Minibinder mutations against ribosomal protein uS8

The target was small ribosomal subunit protein uS8 from the Patescibacteria group, possibly a single domain of it.

Target sequence: MYTIGDFLIQLKNSSKASKKAIEYPYSNAVFSIAKILEKEGFINKVSVSQEKNPPSPRHGGATARFAKASSRRARQGKKLLKIELKYNKNLPSISDIKLISKPSIHYYVSKNRMARSIQKNAVGIVSTNKGIMTIRDAQKQGIGGELICQIY

Starting binder sequence: DRIMRRLRRLYRRLRRARSVDEARRIRSELFDVMEEAEDPEEERIAQRRANRTFDLYYHFMYENGYDDDDQQ

In silico complex, binder last:
């Protein structure tokens, strides 16, 4: 929940500031959420790119000499998410994002209570044993999960 | 009461976990236990009890190099 919360706060703030796009470090979780937002019509698109100006090898090389062997994730390179924000008649398509689960507070929602867990007309996003998905998709699969946020 | 006992066992197991795969299995079992709450009050109590296990899980994953992308 640490990275997801930070991303969602940045997305909410950037949308309110009428930015055209934001960039955020790639992760599977953030990418999954961004794809949901794209499908639901809250953003124009999400794309993945490599960082165009990676840290200098001299700076990274000196630090890397004292570091242990890099993790599998470090070997995948540095990827960035580019997220195009969406506006309708100069108003953000994202009206609000309410974070539900936080680093110190985790809210589990059973499969039978999914629909009642969020406000009407909101899109709920849940983390399940089968991945990050909407409440509608989790209901169709008959699974519960940890409620991340709701978006209007 | 049996749900509360299972939640305490999951917490203890997670404190002793030695791999990311073990931690993921414990999170999956935690979800199963939470699904067994039958009424709103039992669920509320179980939610409070489970919260420290959820928090420990994310701390374990973070310290092992997995941010929020703890899925495969």
């Amino acid at each position: 929940m640490y990275t997801i919360g930070d991303f969602l706060i940045q997305l909410k703030n950037s949308s309110k500031a009428s930015k055209k796009a934001i960039e955020y470090p790639y992760s599977n979780a953030v990418f999954s959420i961004a794809k949901i937002l794209e499908k639901e019509g809250f953003i124009n698109k999400v794309s993945v790119s490599q960082e165009k100006n990676p840290p200098s090898p001299r700076h990274g090389g000196a630090t890397a000499r004292f570091a242990k062997a890099s993790s599998r994730r470090a070997r995948q390179g540095k990827k960035l998410l580019k997220i195009e924000l969406k506006y309708n008649k100069n108003l953000p398509s994202i009206s609000d994002i309410k974070l539900i689960s936080k680093p110190s507070i985790h809210y589990y929602v059973s499969k039978n209570r999914m629909a009642r867990s969020i406000q009407k007309n909101a899109v709920g996003i849940v983390s399940t044993n089968k991945g990050i998905m909407t409440i509608r998709d989790a209901q169709k699969q008959g699974i519960g999960g940890e409620l991340i946020c709701q978006i209007y | 009461d049996r749900i509360m006992r299972r939640l305490r066992r999951l917490y203890r197991r997670l404190r002793r976990a030695r791999s990311v795969d073990e931690a993921r299995r414990i999170r999956s079992e935690l979800f199963d236990v939470m699904e067994e709450a039958e009424d709103p009050e039992e669920e509320r109590i179980a939610q409070r009890r489970a919260n420290r296990t959820f928090d420990l899980y994310y701390h374990f994953m973070y310290e092992n190099g997995y941010d929020d992308d703890d899925q495969q």

All structures and binding changes came from a prediction model and its scoring of each variant, not from measurement.

Round 1. The binder mutation E43K reversed the charge of a helix 3 glutamate that formed a salt bridge with target R113. Predicted binding was weaker, and the starting design remained the parent sequence. The lysine sat close to R113, so an attraction had probably become a repulsion. Binder F54 also lost its contact with target Y108.

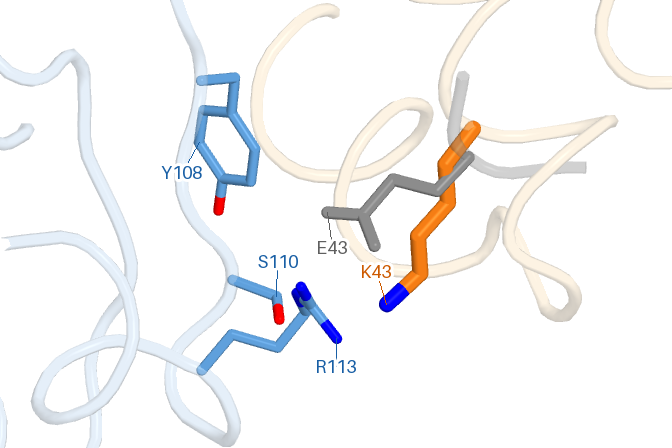
E43K near target Y108, S110 and R113, with the old side chain in gray, the new one in orange and target residues in blue. The close-ups each come from a single predicted structure, whose polar contacts are dashed; the text follows the consensus of the predictions, so the two can differ.

Round 2. S28M+E35F changed two polar residues in binder helix 2. S28 had hydrogen bonded to target N129, while E35 had rested against target Y108 and S110 and bonded to Y108 and the K111 backbone. The pair was strongly disfavored by the calculation and was dropped. The variant could not be placed reliably on the target. Neither hydrophobic side chain could be expected to replace those hydrogen bonds, but their separate effects were unknown.

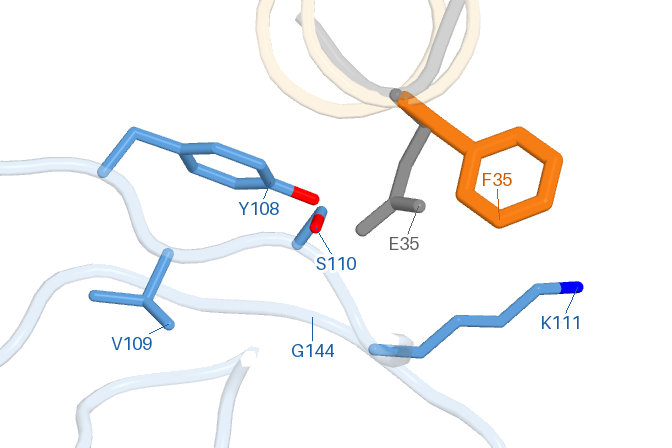
E35F, with the variant laid onto the parent's pose, beside target Y108, S110 and K111.

Round 3. N51D put a charge on a binder helix 3 residue that hydrogen bonded to the backbone of target S104 and H106. The variant was inferior by the score and was not kept. Aspartate retained only the bond to H106. It lacks the amide donor of asparagine, and its negative charge may have been poorly tolerated near backbone carbonyls.

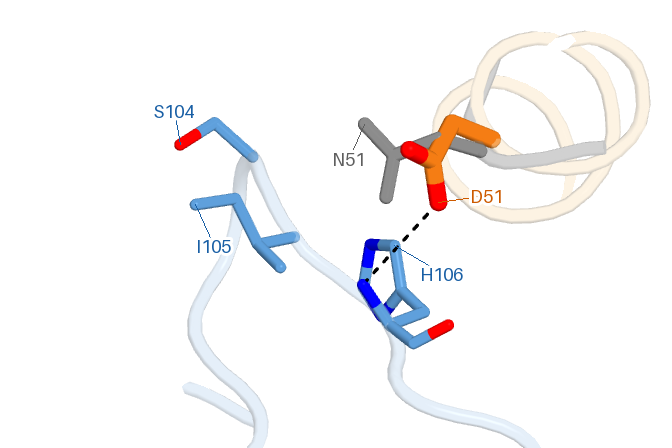
N51D beside target S104, I105 and H106.

Round 4. E35Y+G65W placed aromatic rings at binder E35, the partner of target Y108, S110 and K111, and at G65, a loop residue that only grazed target R73. Predicted binding was far weaker, and the parent sequence stayed. No dependable binding arrangement emerged. As in round 2, a ring may have been too bulky for the polar site around position 35, although the tryptophan could also have contributed.

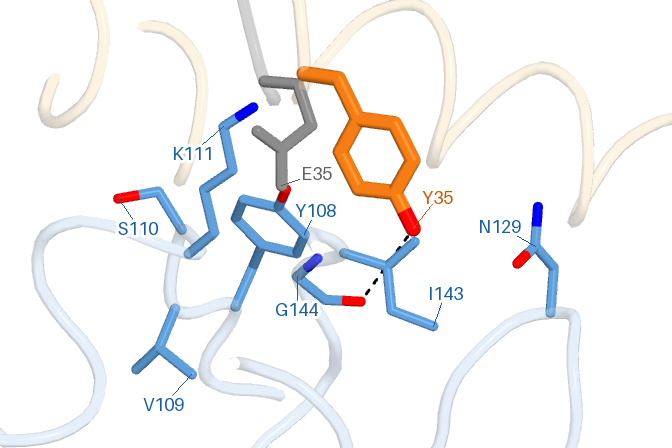
E35Y among target Y108, S110, K111 and G144.

Round 5. S28T added a methyl group to the binder helix 2 serine that hydrogen bonded to target N129. The score was essentially unchanged, and serine was retained. Threonine leaned against N129 without the hydrogen bond, suggesting that this bond mattered little or that the new packing made up for it.

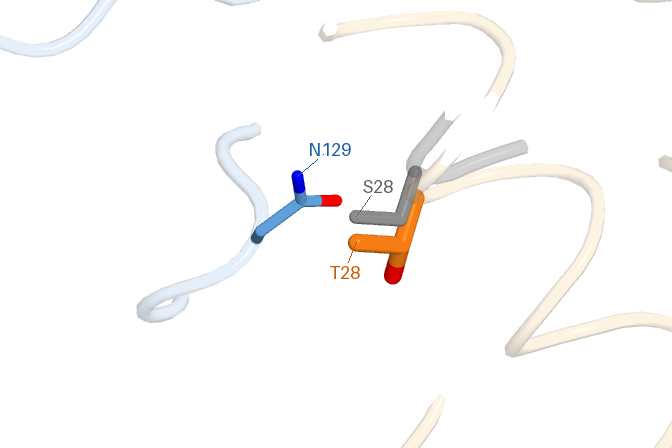
S28T next to target N129.

Round 6. In Q47V+D69S, the binder's helix 3 glutamine had lain against target Y107 and Y108 and bonded to the Y108 backbone, and its tail aspartate had touched target N28 and A29. The combination was computed to be unfavorable and was discarded. V47 kept only a contact with Y108, while S69 met target T3 and made a backbone-to-backbone hydrogen bond with A29. Binder E35 also lost its bond to target K111. A short, nonpolar valine may have been a poor substitute for the amide, though neither mutation was tested alone.

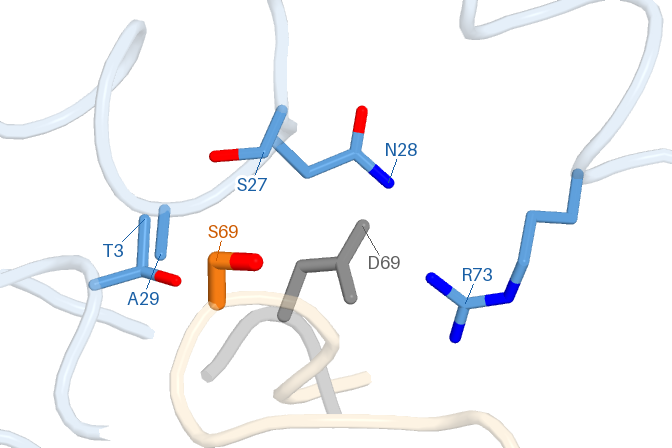
D69S near target T3, S27, N28 and A29.

Round 7. F31D+D68S replaced the binder helix 2 ring that sat against target Y108, T128, N129 and G145, along with a tail residue touching target T3. This variant was far inferior by the score and was set aside. The binder shifted, with D31 contacting Y108 and bonding to the N129 backbone, and S68 only brushing target N28. Putting a small charged group into a closely packed site was the likeliest cost, but the tail mutation may have added to it.

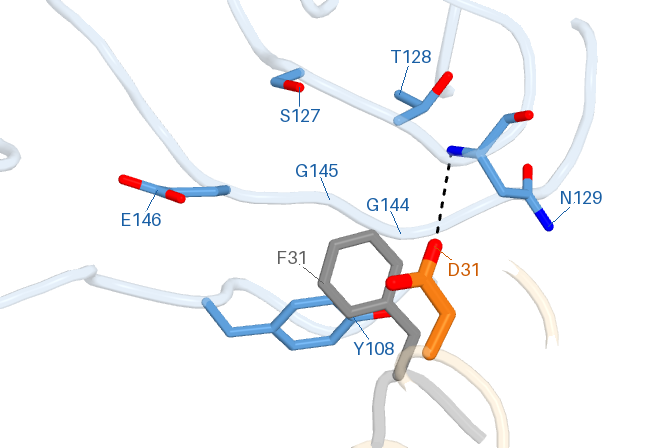
F31D among target Y108, T128, N129 and G145.

Round 8. F31V+E35F altered two binder helix 2 residues that shared target Y108, with F31 also reaching the target's T128 and N129 and E35 its K111 backbone. The calculation strongly disfavored the pair, and neither was kept. The predicted placement was too uncertain to yield contacts. Every variant with an aromatic residue at position 35 had now fared very poorly, which implicated the ring, although each carried a second mutation.

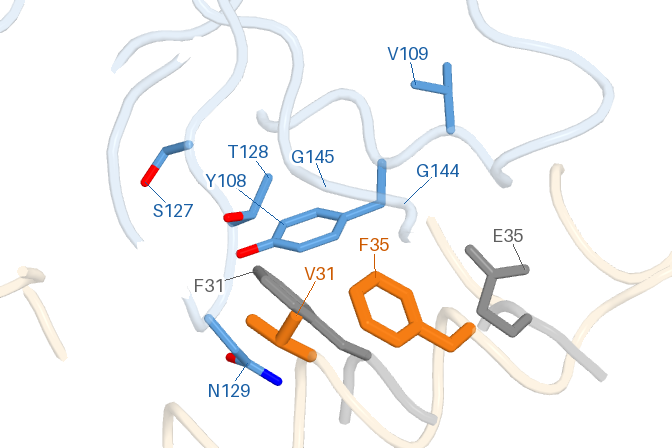
F31V+E35F near target Y108, T128, N129 and G144.

Round 9. F31L exchanged the binder ring lying against target Y108, T128, N129 and G145 for an aliphatic side chain. Predicted binding was about the same, so the parent sequence stood. Leucine held all of these contacts except G145, and binder R27 gained a salt bridge with target E146. The site appeared to need hydrophobic bulk more than aromaticity.

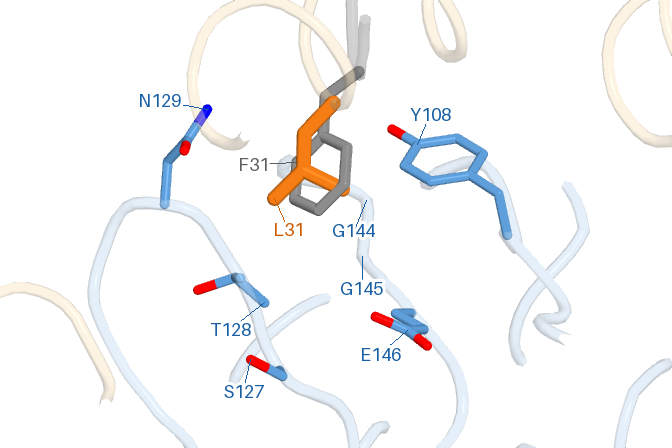
F31L among target Y108, T128, N129 and G145.

Round 10. E43Q+D68L removed two negative charges from the binder, one paired with target R113 and the other beside target T3. The result was computed to be unfavorable and was not carried forward. Q43 still hydrogen bonded to R113, and L68 lay against target I4. Loss of the salt bridge would agree with round 1, but the leucine's share could not be separated.

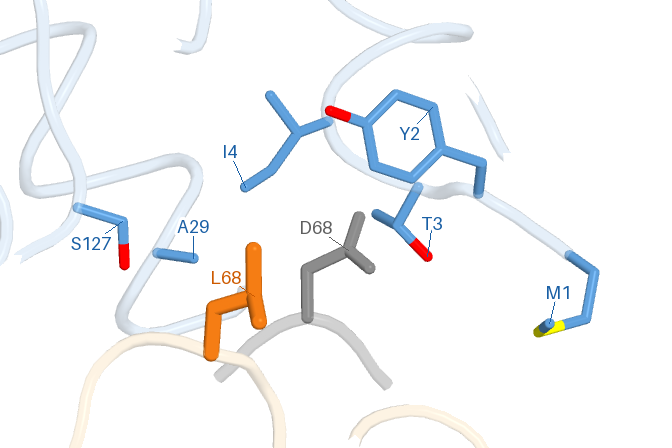
D68L near target Y2, T3 and I4.

Round 11. Q47I+Y66L changed the binder glutamine that bonded to the backbone of target Y108 and a loop tyrosine that rested on target R73. Predicted binding weakened, and both were left as they had been. I47 touched Y108 without a hydrogen bond, and L66 found no consistent partner. Together with round 6, this suggested that a branched hydrophobic residue did not suit a position facing the target's backbone.

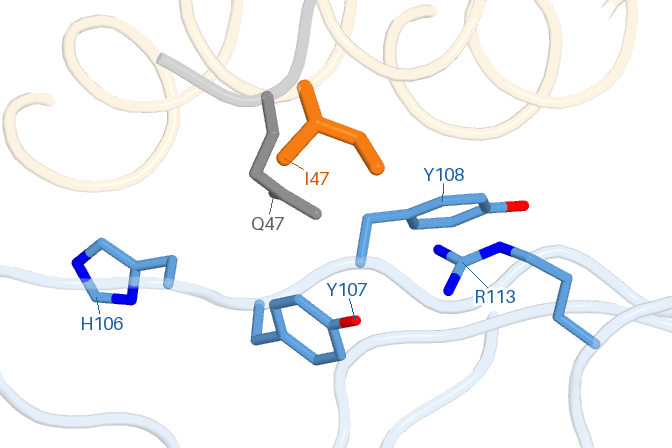
Q47I beside target H106, Y107 and Y108.

Round 12. N51L+G65E replaced the binder asparagine bonded to the backbone of target S104 and H106, and the loop glycine at the edge of target R73. The variant was disfavored by the calculation and dropped. The binder moved, leaving L51 in only marginal contact with S104 and H106, and E65 with target S27. Leucine may have fitted poorly beside polar backbone, or the loop may have needed the flexibility of glycine.

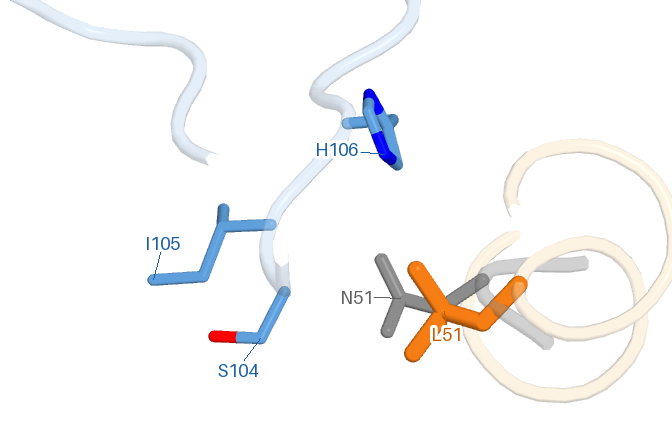
N51L beside target S104, I105 and H106.

Round 13. D69P introduced proline into the binder's tail, where aspartate had touched target N28 and A29. By the score it was inferior, and aspartate stayed. Proline made no lasting contact, and binder E35 and F54 lost packing against target Y108, as did binder Y58 against target E146. Its rigid backbone perhaps kept the tail from settling on the target.

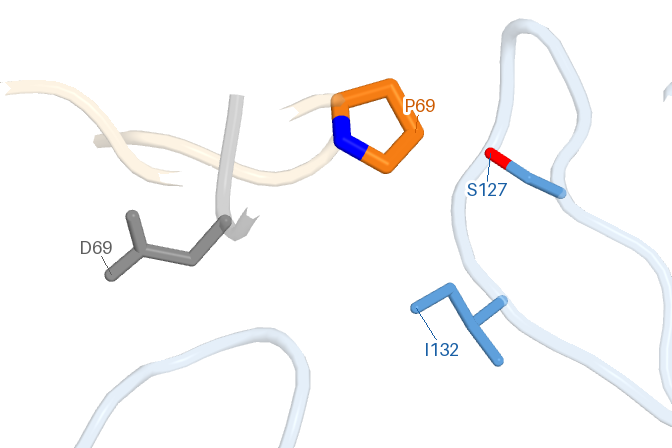
D69P, with the old binder laid onto the new pose, near target S127 and I132.

Round 14. N51S+Y66E shortened the binder residue bonded to target S104 and H106 and replaced the tyrosine lying on target R73. The pair was computed to be roughly neutral and was not adopted. In a shifted pose, S51 only skimmed S104 and H106, E66 had no stable contact, and binder D70 reached target N28. The original contacts at both positions thus seemed dispensable, so the cost of N51D more likely came from its charge than from a lost bond.

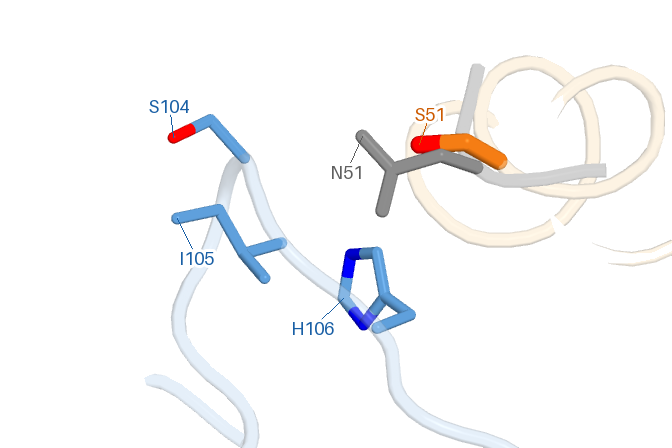
N51S beside target S104, I105 and H106.

Round 15. P40D+Q71A changed a binder helix 3 proline with no regular target contact and a tail glutamine that lightly touched target N28, S127, T128 and G131. Predicted binding was stronger, and this variant became the parent sequence. D40 formed a salt bridge with target R116, while A71 had no steady partner. As the pose shifted, binder R27 paired with target E146, binder Q72 reached target I4 and S127, and binder N51 gave up its bonds to the target backbone. The added charge pair was a plausible cause, but so was the rearranged tail.

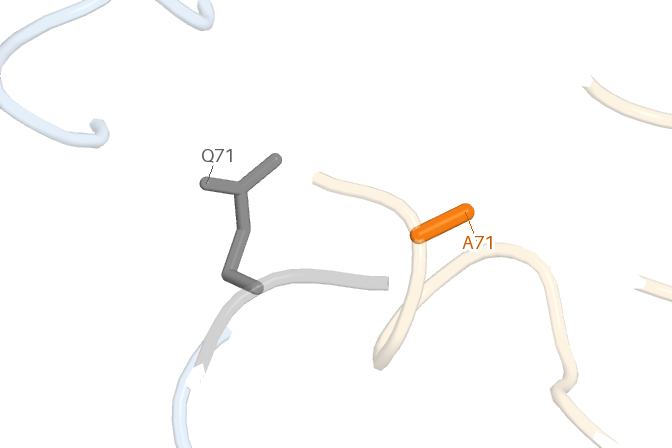
Q71A, with the old binder laid onto the new pose and no target residue close enough to draw.

Round 16. R27K+A37W was made in the new parent sequence. Binder R27, in helix 2, had bonded to target S127 and paired with E146, and the backbone of binder loop residue A37 had bonded to target R113. The calculation disfavored the variant, and it was discarded. K27 held neither partner, while W37 lay against target Y108. Lysine probably could not span two partners as arginine's broad guanidinium group had, though the bulky tryptophan might also have been responsible.

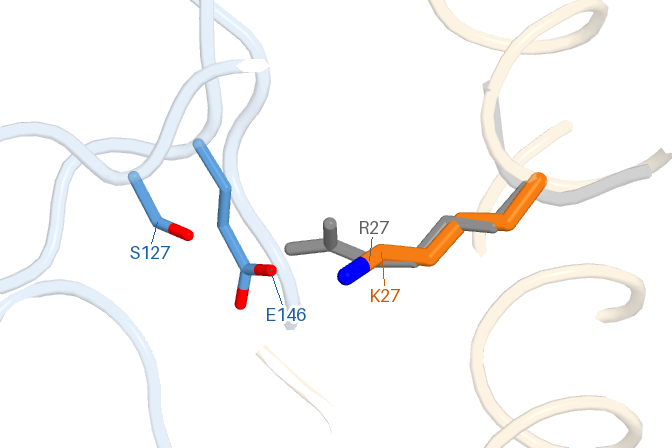
R27K near target S127 and E146.

Round 17. E35D shortened by one carbon the binder glutamate that touched target S110 and hydrogen bonded to Y108 and the K111 backbone. The mutation was computed to be favorable and joined the parent sequence. D35 kept both bonds, added one to the backbone of target G144, and nestled against Y108 and K111. Nearby, binder E43 gained bonds to target S110, and the backbone of binder A37 bonded to target N112. The shorter acid apparently fitted this polar site better and may have let its neighbors approach more closely.

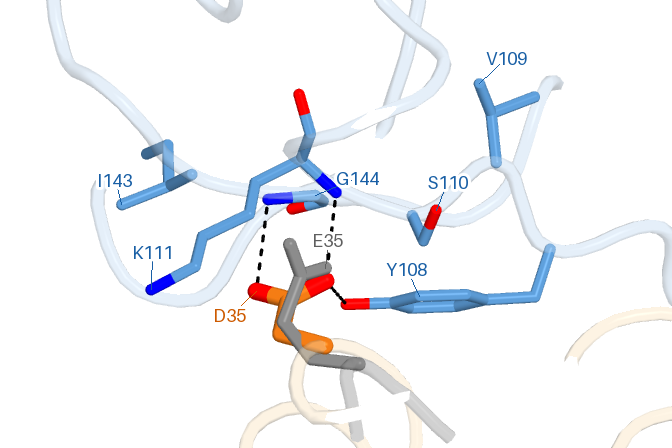
E35D among target Y108, S110, K111 and G144.

Round 18. D32Y replaced a binder helix 2 aspartate that hydrogen bonded to target N129. Predicted binding hardly changed, and the mutation was not kept. Tyrosine made only glancing contact with N129, while binder D70 and the G65 backbone engaged target R72. The lost bond was perhaps minor, or was offset by those distant gains.

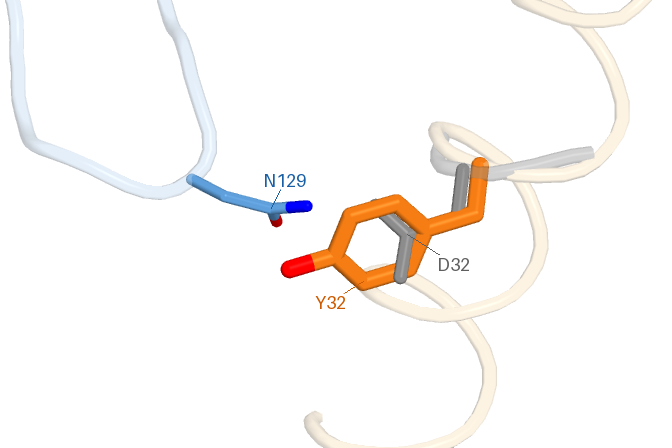
D32Y next to target N129.

The best design was the parent sequence from round 17, carrying E35D+P40D+Q71A. It was far superior to the starting design by the score, and its interface was predicted with confidence.

Final binder sequence: DRIMRRLRRLYRRLRRARSVDEARRIRSELFDVMDEAEDDEEERIAQRRANRTFDLYYHFMYENGYDDDDAQ

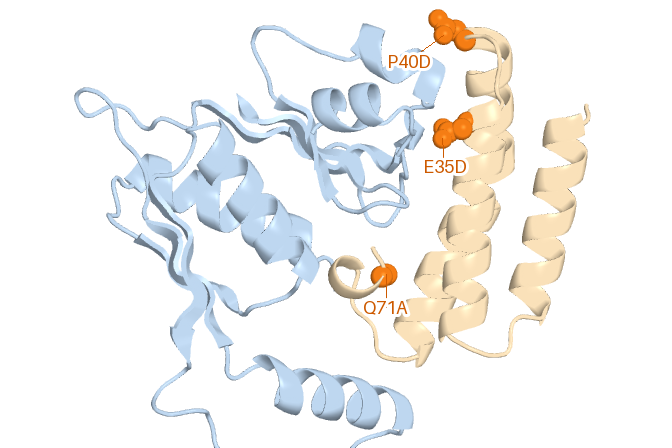
The whole final complex, with the target in pale blue, the binder in pale orange and side chains that differ from the start as orange spheres.

The predictions favored a binder that surrounded target Y108 with hydrophobic side chains, supplied by binder F31, M34 and F54, and edged that patch with polar contacts. Position 31 accepted phenylalanine or leucine. Position 35 did best as aspartate, bonding to target Y108 and the backbone of K111 and G144, and this was the only gain traced to a single mutation. Acids at binder positions 40 and 43 complemented target R116 and R113, although P40D was tested only with Q71A. The favored design also kept R27 for target S127 and E146, Q47 for the target backbone at H106 and Y108, and the untested Y58 against target H106 and E146. Its tail residues D68, D69 and Q72 gathered around target I4.

The calculation was more tolerant at binder positions 28 and 32, and accepted N51S+Y66E. It argued directly against lysine at 43, aspartate at 51 and proline at 69. On the less certain evidence of paired mutations, it also favored avoiding aromatic rings at 35, small or charged residues at 31, branched hydrophobic residues at 47, a neutral residue at 43 and lysine at 27.